The target is a rhodanese-related sulfurtransferase from Campylobacterales: MNAYPTKDLFREKRKLPIIDIRTEQEWIQTGILEKSHTITFFDEMGNYNIESFLAELHGIIGKGKDNEFMLICRTGSRTGQIANYLAQSGYKPINLAGGIHYVLAQKSYEIVPYKK

The starting design is a 72-residue minibinder: MTYIEILKQFEEKLEKLLNSGDPKALAKLDKLLDEIVPVIQKAKPEEKEEPEFIARVRRIFDLINEVENKYQ

Folding the sequences together gives this model.
Amino acid sequence: MNAYPTKDLFREKRKLPIIDIRTEQEWIQTGILEKSHTITFFDEMGNYNIESFLAELHGIIGKGKDNEFMLICRTGSRTGQIANYLAQSGYKPINLAGGIHYVLAQKSYEIVPYKK
Amino acid sequence: MTYIEILKQFEEKLEKLLNSGDPKALAKLDKLLDEIVPVIQKAKPEEKEEPEFIARVRRIFDLINEVENKYQ
């Protein structure tokens, strides 16, 4: 499912976890959505390990696939691909269309500094 | 120029970029994004709540995604 990260979306889905799949450098540069979980999917070289990512994801949503969660990246392209892949595997991702740049432009959610 | 007219200009630039076949399309997209975000941020709260403003901002980010998907 794709959804624009509007104030209304964040209010309606306030109980869902937000997974920021960007790199640490991206988190440092822009900050992150308040209370979001930082779990890199693609490293700076474009490499990924789906088993590693799922292990971290399961730490947040549990091992079942029935719980919804939100995915955010820079502009929504990476998380669009990731969301499609996970949905085909039975997960319930919500891709935040436009990514953190939509949130920055619309000021639709609190962005906080990344603390390592 | 109104904020709506400015947003229309960004849409046109993104549509041209999408259809350009330009090998530098992703670099040009990054530069456009640096221009687009501050313009949207500076709009007045009442302008940001207008349905046409909202629709055009969404279209802009959809076009950004289309360029990224086509040229990566």

All structures and binding effects described here are computed, and none has been measured. Binder helices 2 and 4 cover a target helix bearing His101, Tyr102, Leu104 and Ala105. Helix 4 also reaches target Tyr4 and a polar patch formed by target Arg74, Thr75 and Ser77. The starting design is the initial lead.

Arg58Gln replaces a helix 4 arginine that rests against target Tyr4. The substitution is predicted to improve binding. Gln58 keeps that contact and also meets target Tyr102, so a shorter, neutral side chain may fit better beside the two rings. This mutant becomes the current lead.

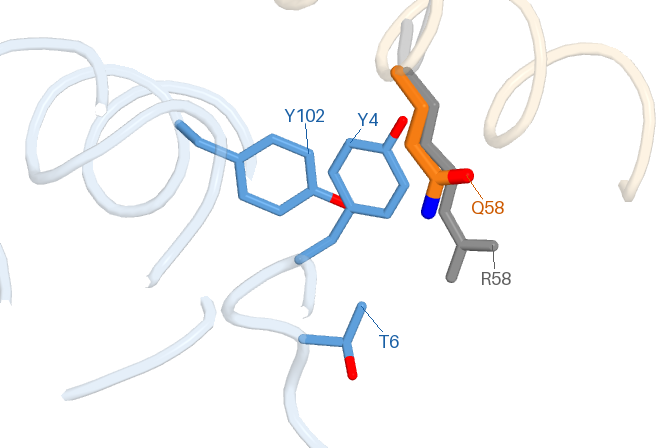
Arg58Gln with target Tyr4, Thr6 and Tyr102, showing the old side chain in gray, the new in orange and target residues in blue. The close-ups each come from a single predicted structure, whose polar contacts are dashed; only those that persist from model to model count as bonds in the text.

Leu29Gln alters a helix 2 residue with no persistent target contact. Versus the current lead, the mutant is predicted to be an equally good binder. Gln29 also stays clear of the target, which probably explains the tolerance, and it is not retained.

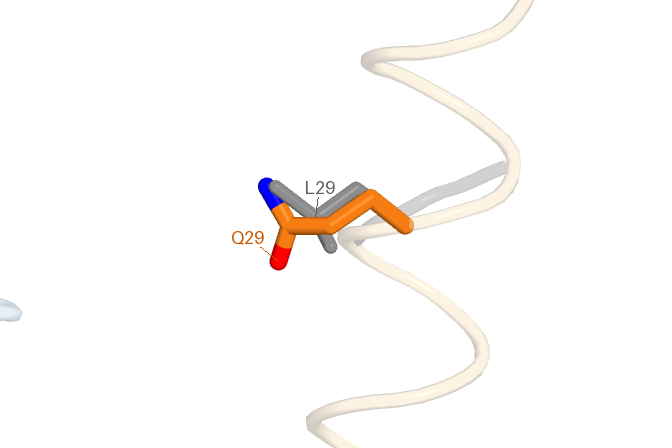
Leu29Gln, with no target residue near enough to show.

Phe61Leu is paired with Gln72Leu. Phe61, in helix 4, lies against target Gly98, His101, Tyr102 and Ala105, while the terminal Gln72 only grazes target Gln81. The pair sharply lowers predicted affinity and is dropped. No reliable bound arrangement emerges. Loss of the broad aromatic surface is a plausible cause, although this mutant does not separate the substitutions.

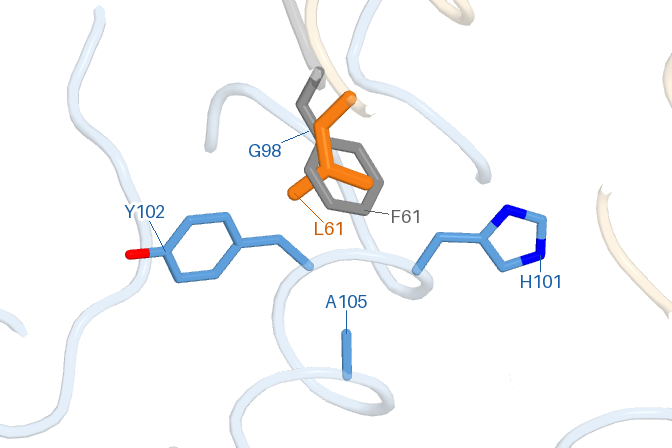
Phe61Leu with target Gly98, His101, Tyr102 and Ala105.

Leu33Asp and Val37Phe change helix 2, where Leu33 touches target His101 and Val37 touches target His101, Leu104 and Ala105. Modelled association is disfavored relative to the current lead. Asp33 hydrogen-bonds to the histidine and Phe37 keeps the valine's partners, but binder Asp30 loses its salt bridge to target Arg74. Either a charge at a packing position or the added bulk could be responsible.

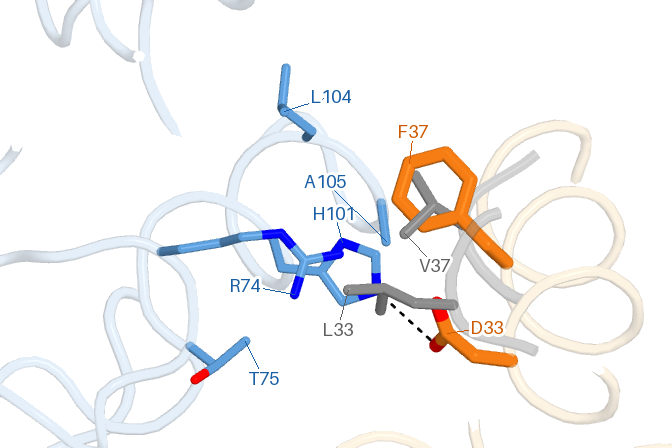
Leu33Asp and Val37Phe with target Arg74, Thr75, His101, Leu104 and Ala105.

Ile40Val and Lys48Arg both concern target Ala105, which Ile40 contacts from helix 2 and whose backbone accepts a hydrogen bond from Lys48 in helix 3. With these substitutions, recognition of the target is expected to improve. Val40 still touches the alanine, while Arg48 lies along target Gln106, despite the nearby positive charge of target Lys107. The new packing may help, but neither substitution can be credited alone. Both are carried into the current lead.

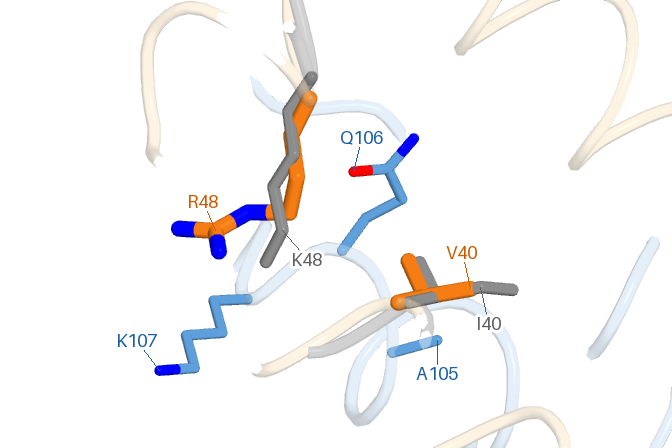
Ile40Val and Lys48Arg with target Ala105, Gln106 and Lys107.

Arg56His and Val67Ile affect helix 4 residues that do not consistently reach the target. Together they leave predicted binding about where it was. Neither new side chain engages the target, and a salt bridge appearing between binder Glu49 and target Lys7 brings no evident benefit. The current lead stands.

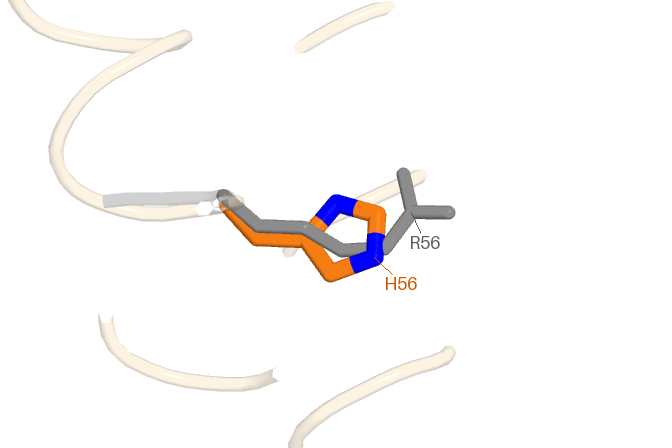
Arg56His, with no target residue within drawing distance.

Phe53Ile and Asn65Ser also fall in helix 4, where Phe53 brushes target Gln106 and Asn65 hydrogen-bonds to target Ser77. The mutant is computed to bind about as well as the current lead and is not kept. Ile53 makes no lasting contact, and Ser65 bonds to the backbone of target Ser77. Binder Glu68 loses its hydrogen bond to that serine while binder Asn69 gains one to target Gln81, so the polar changes may cancel.

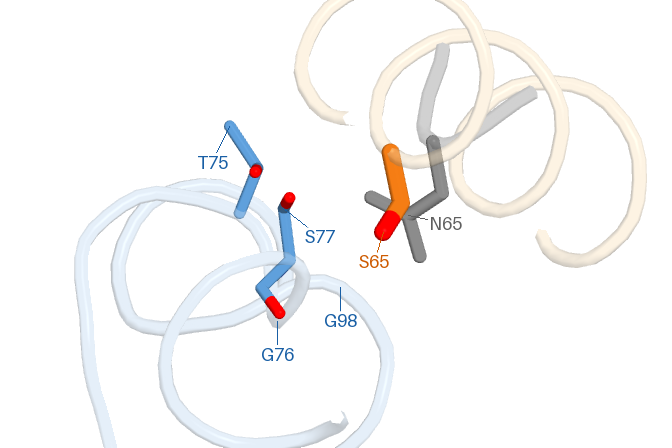
Asn65Ser with target Thr75, Gly76, Ser77 and Gly98.

Val40Asn places an amide where valine touches target Ala105. Predicted affinity stays at the level of the current lead, which keeps Val40. Asn40 preserves the contact and adds a hydrogen bond to target Gln106, but binder Glu68 loses its salt bridge to target Arg74. The new bond may only repay the cost of stripping water from the amide.

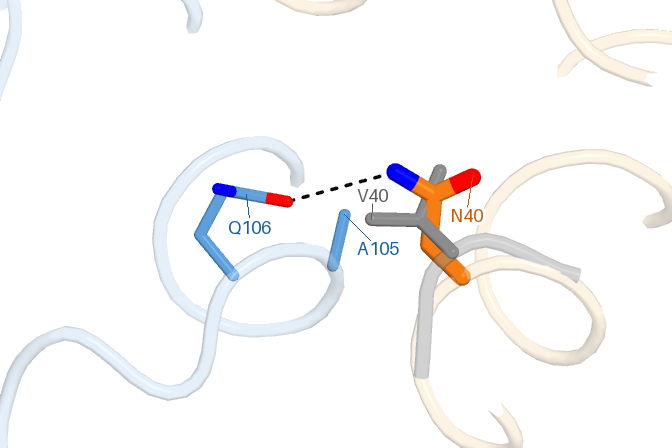
Val40Asn with target Ala105 and Gln106.

Gln58His is combined with Phe61Tyr. In the current lead, Gln58 contacts target Tyr4 and Tyr102 and hydrogen-bonds to the latter, while Phe61 covers target Gly98, His101, Tyr102 and Ala105. Association is predicted to be less favorable for this mutant. His58 reproduces the glutamine's contacts, whereas Tyr61 hydrogen-bonds to target His101 and leaves target Ala105. The hydroxyl may displace the ring, though its effect is not isolated.

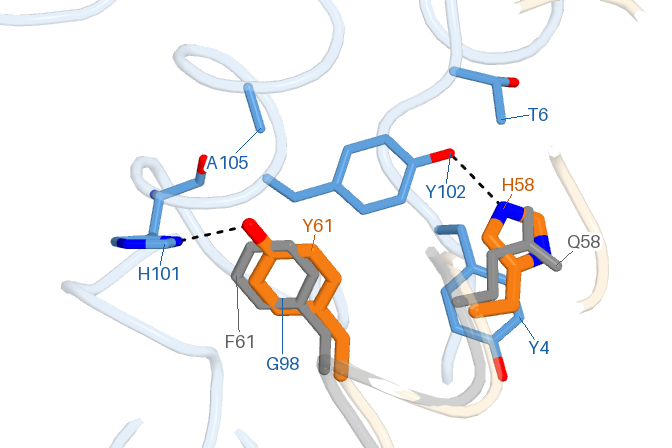
Gln58His and Phe61Tyr with target Tyr4, Gly98, His101, Tyr102 and Ala105.

Leu33His replaces the leucine lying against target His101. Recognition of the target is expected to deteriorate greatly. His33 touches target Thr75 and His101 and hydrogen-bonds to the latter, but binder Ile64, Asn65 and Glu68 lose interactions with target Thr75, Ser77 and Arg74, respectively. The polar ring apparently gains its contacts at the expense of helix 4.

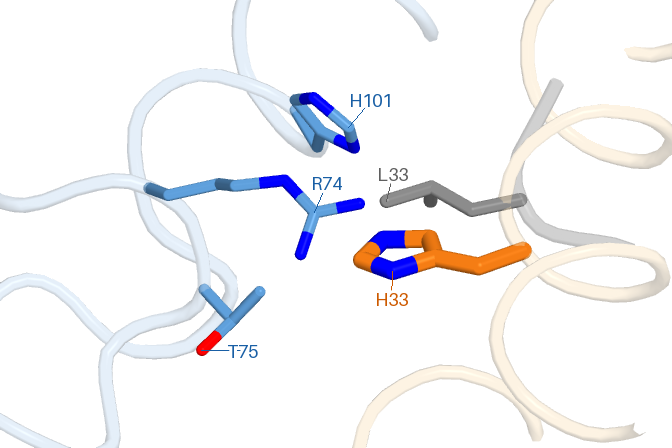
Leu33His with target Arg74, Thr75 and His101.

Val40Ala and Arg48Val shorten the side chains that meet target Ala105 and Gln106, respectively. The pair severely impairs predicted binding. Ala40 now contacts target Leu104 and Lys107, and Val48 touches target Gln106 and Lys107. Binder Val37 leaves target His101 and Ala105, and binder Gln41 loses its hydrogen bond to the target Leu104 backbone, suggesting that helix 2 slips when both residues shrink.

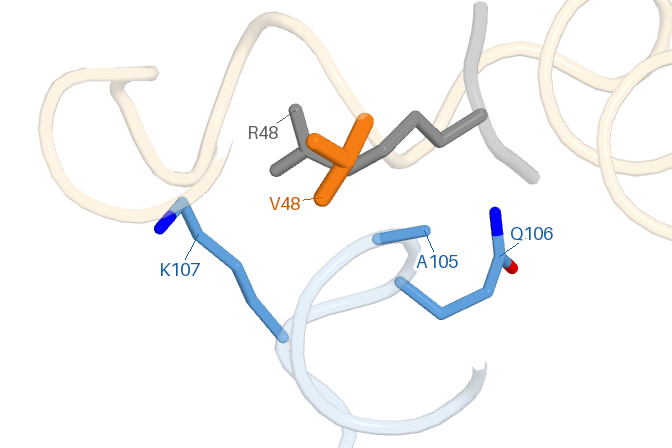
Arg48Val with target Ala105, Gln106 and Lys107.

Phe61Ile exchanges the ring over target Gly98, His101, Tyr102 and Ala105 for a branched aliphatic group. Versus the current lead, this mutant is predicted to be a far weaker binder. As with the earlier Leu61 mutant, it cannot be placed on the target with confidence. Here the substitution stands alone, implying that the site needs the size or flatness of the ring as well as its hydrophobicity.

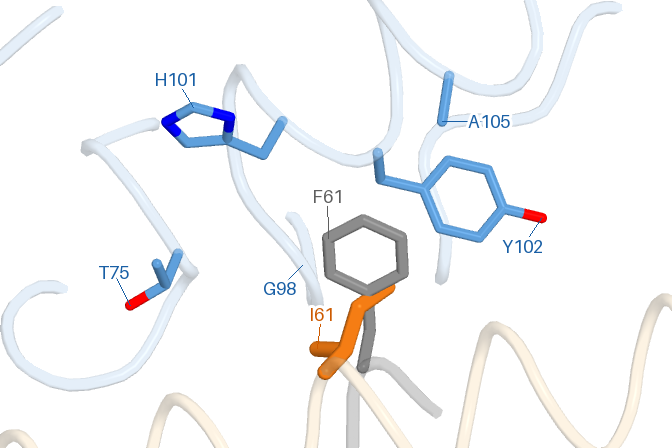
Phe61Ile with target Thr75, Gly98, His101, Tyr102 and Ala105.

Leu33Ser and Gln58Arg change the leucine on target His101 and the glutamine beside target Tyr4 and Tyr102. Computed affinity falls far below that of the current lead. Ser33 offers the histidine only a backbone hydrogen bond, and Arg58 touches only target Tyr4. The earlier comparison at position 58 suggests that arginine accounts for some of the decline, and lost leucine packing may add to it.

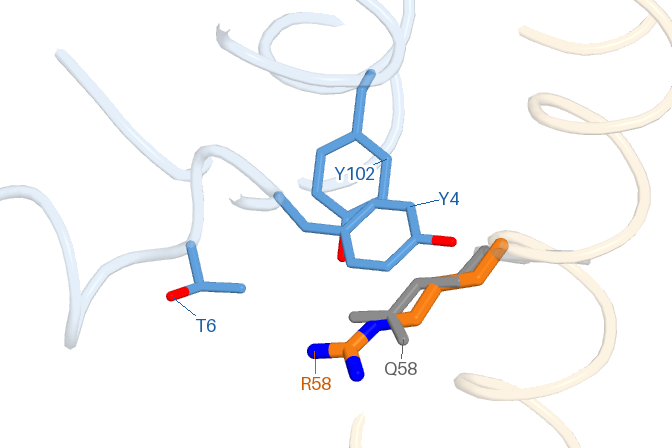
Gln58Arg with target Tyr4, Thr6 and Tyr102.

Phe53Ile, now on its own, removes the ring that skims target Gln106. Modelled association is on par with the current lead, which is unchanged. Ile53 has no regular target partner, and binder Val57 picks up contact with the glutamine. The ring at position 53 probably contributes little.

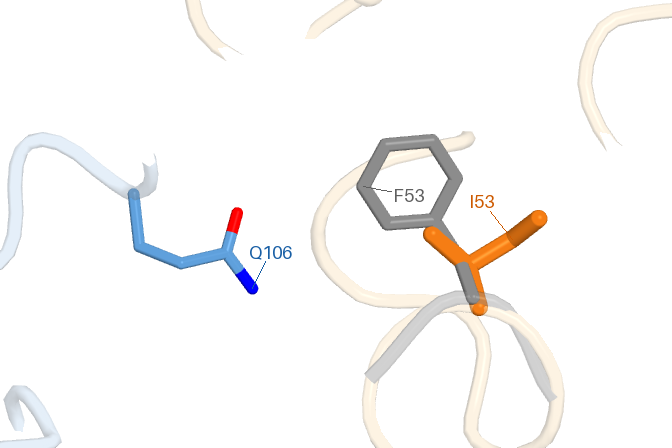
Phe53Ile with target Gln106.

Glu68Leu replaces a helix 4 glutamate that forms a salt bridge with target Arg74 and both packs against and hydrogen-bonds to target Thr75 and Ser77. Recognition is predicted to deteriorate. Leu68 retains only packing with the serine, and binder Asn65 switches its hydrogen bond from target Ser77 to Thr75. The likely reason is that a hydrocarbon cannot complement the charge and hydroxyls of this patch.

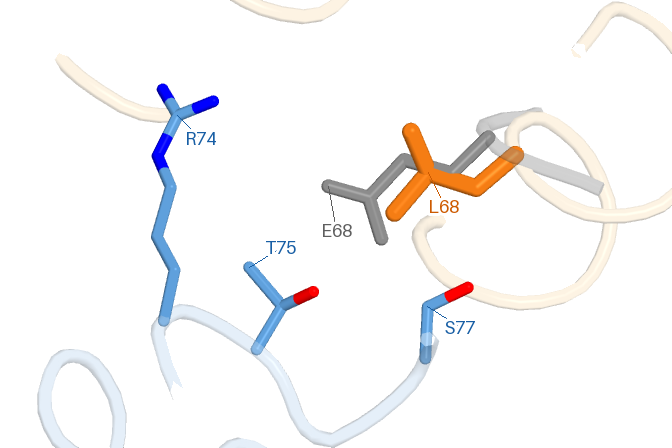
Glu68Leu with target Arg74, Thr75 and Ser77.

Gln41Asp accompanies Phe53Tyr. Gln41, in helix 2, hydrogen-bonds to the target Leu104 backbone and contacts target Leu104, Ala105 and Lys107, while Phe53 just reaches target Gln106. The pair is predicted to weaken binding greatly. Asp41 forms a salt bridge with target Lys107 and Tyr53 bonds to the target Ala105 backbone, yet binder Val37 loses its packing on the target helix. Aspartate lacks glutamine's side-chain hydrogen-bond donor, and either new interaction could pull helix 2 out of place.

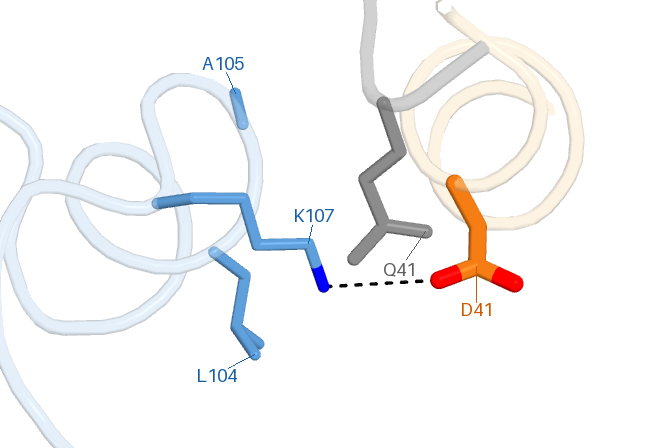
Gln41Asp with target Leu104, Ala105 and Lys107.

Arg48Lys and Gln58Glu alter the arginine along target Gln106 and the glutamine at target Tyr4 and Tyr102. The mutant is expected to be a much weaker binder than the current lead. Lys48 makes only glancing contact with target Ala105 and Gln106. Glu58 keeps target Tyr4, adding a backbone hydrogen bond, but loses target Tyr102. A charge may be poorly accommodated beside these rings, although either substitution could contribute.

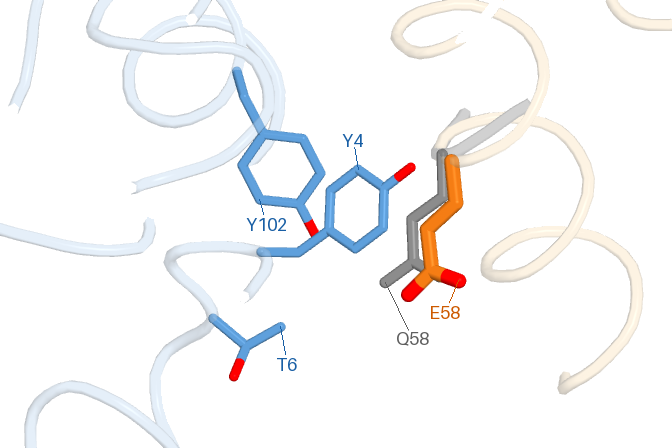
Gln58Glu with target Tyr4, Thr6 and Tyr102.

Ile64His changes the helix 4 residue resting on target Thr75. With the current lead as the baseline, it lowers predicted affinity. His64 still meets the threonine, but binder Asn65 loses its bond to target Ser77, and binder Glu68 loses its salt bridge to target Arg74 and its packing on target Thr75. The imidazole probably disturbs this neighboring network.

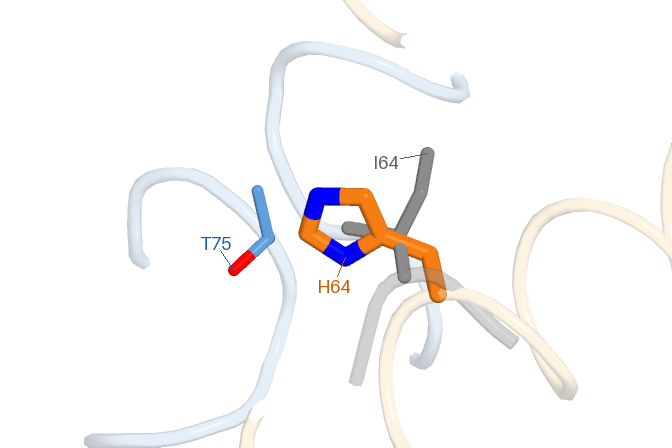
Ile64His with target Thr75.

The best design overall carries Ile40Val, Lys48Arg and Arg58Gln, and is predicted to bind far better than the starting design, with a confidently modelled interface. Its sequence is: MTYIEILKQFEEKLEKLLNSGDPKALAKLDKLLDEIVPVVQKAKPEEREEPEFIARVQRIFDLINEVENKYQ

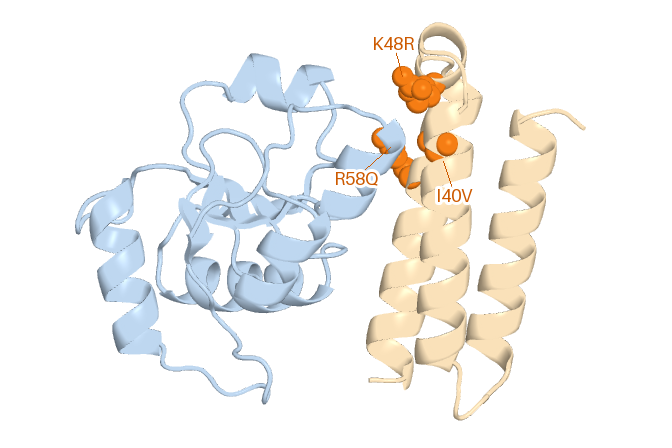
The final complex, with the target in pale blue, the binder in pale orange and side chains that differ from the start as orange spheres.

For this target, the predictions favor a nonpolar center, with binder Phe61 over target Gly98, His101, Tyr102 and Ala105, flanked by aliphatic side chains at binder positions 33, 37 and 64. Around it they favor a neutral Gln58 beside target Tyr4 and Tyr102, an acidic Glu68 facing target Arg74, Thr75 and Ser77, and the Val40 and Arg48 pair at target Ala105 and Gln106. Binder Gln41, bonded to the target Leu104 backbone, also seems worth keeping, although it and Val37 are changed only in double mutants. Binder positions 29, 53, 56, 65 and 67 each tolerate a substitution, as does position 40 with asparagine.

The predictions disfavor an aliphatic residue at binder position 61, histidine at 33 or 64, leucine at 68, and shortening 40 and 48 together. Other polar residues at 33 and charged residues at 58 are probably also best avoided. A new hydrogen bond or salt bridge brings no expected gain when it comes at the cost of helix 2 packing or the polar contacts of helix 4.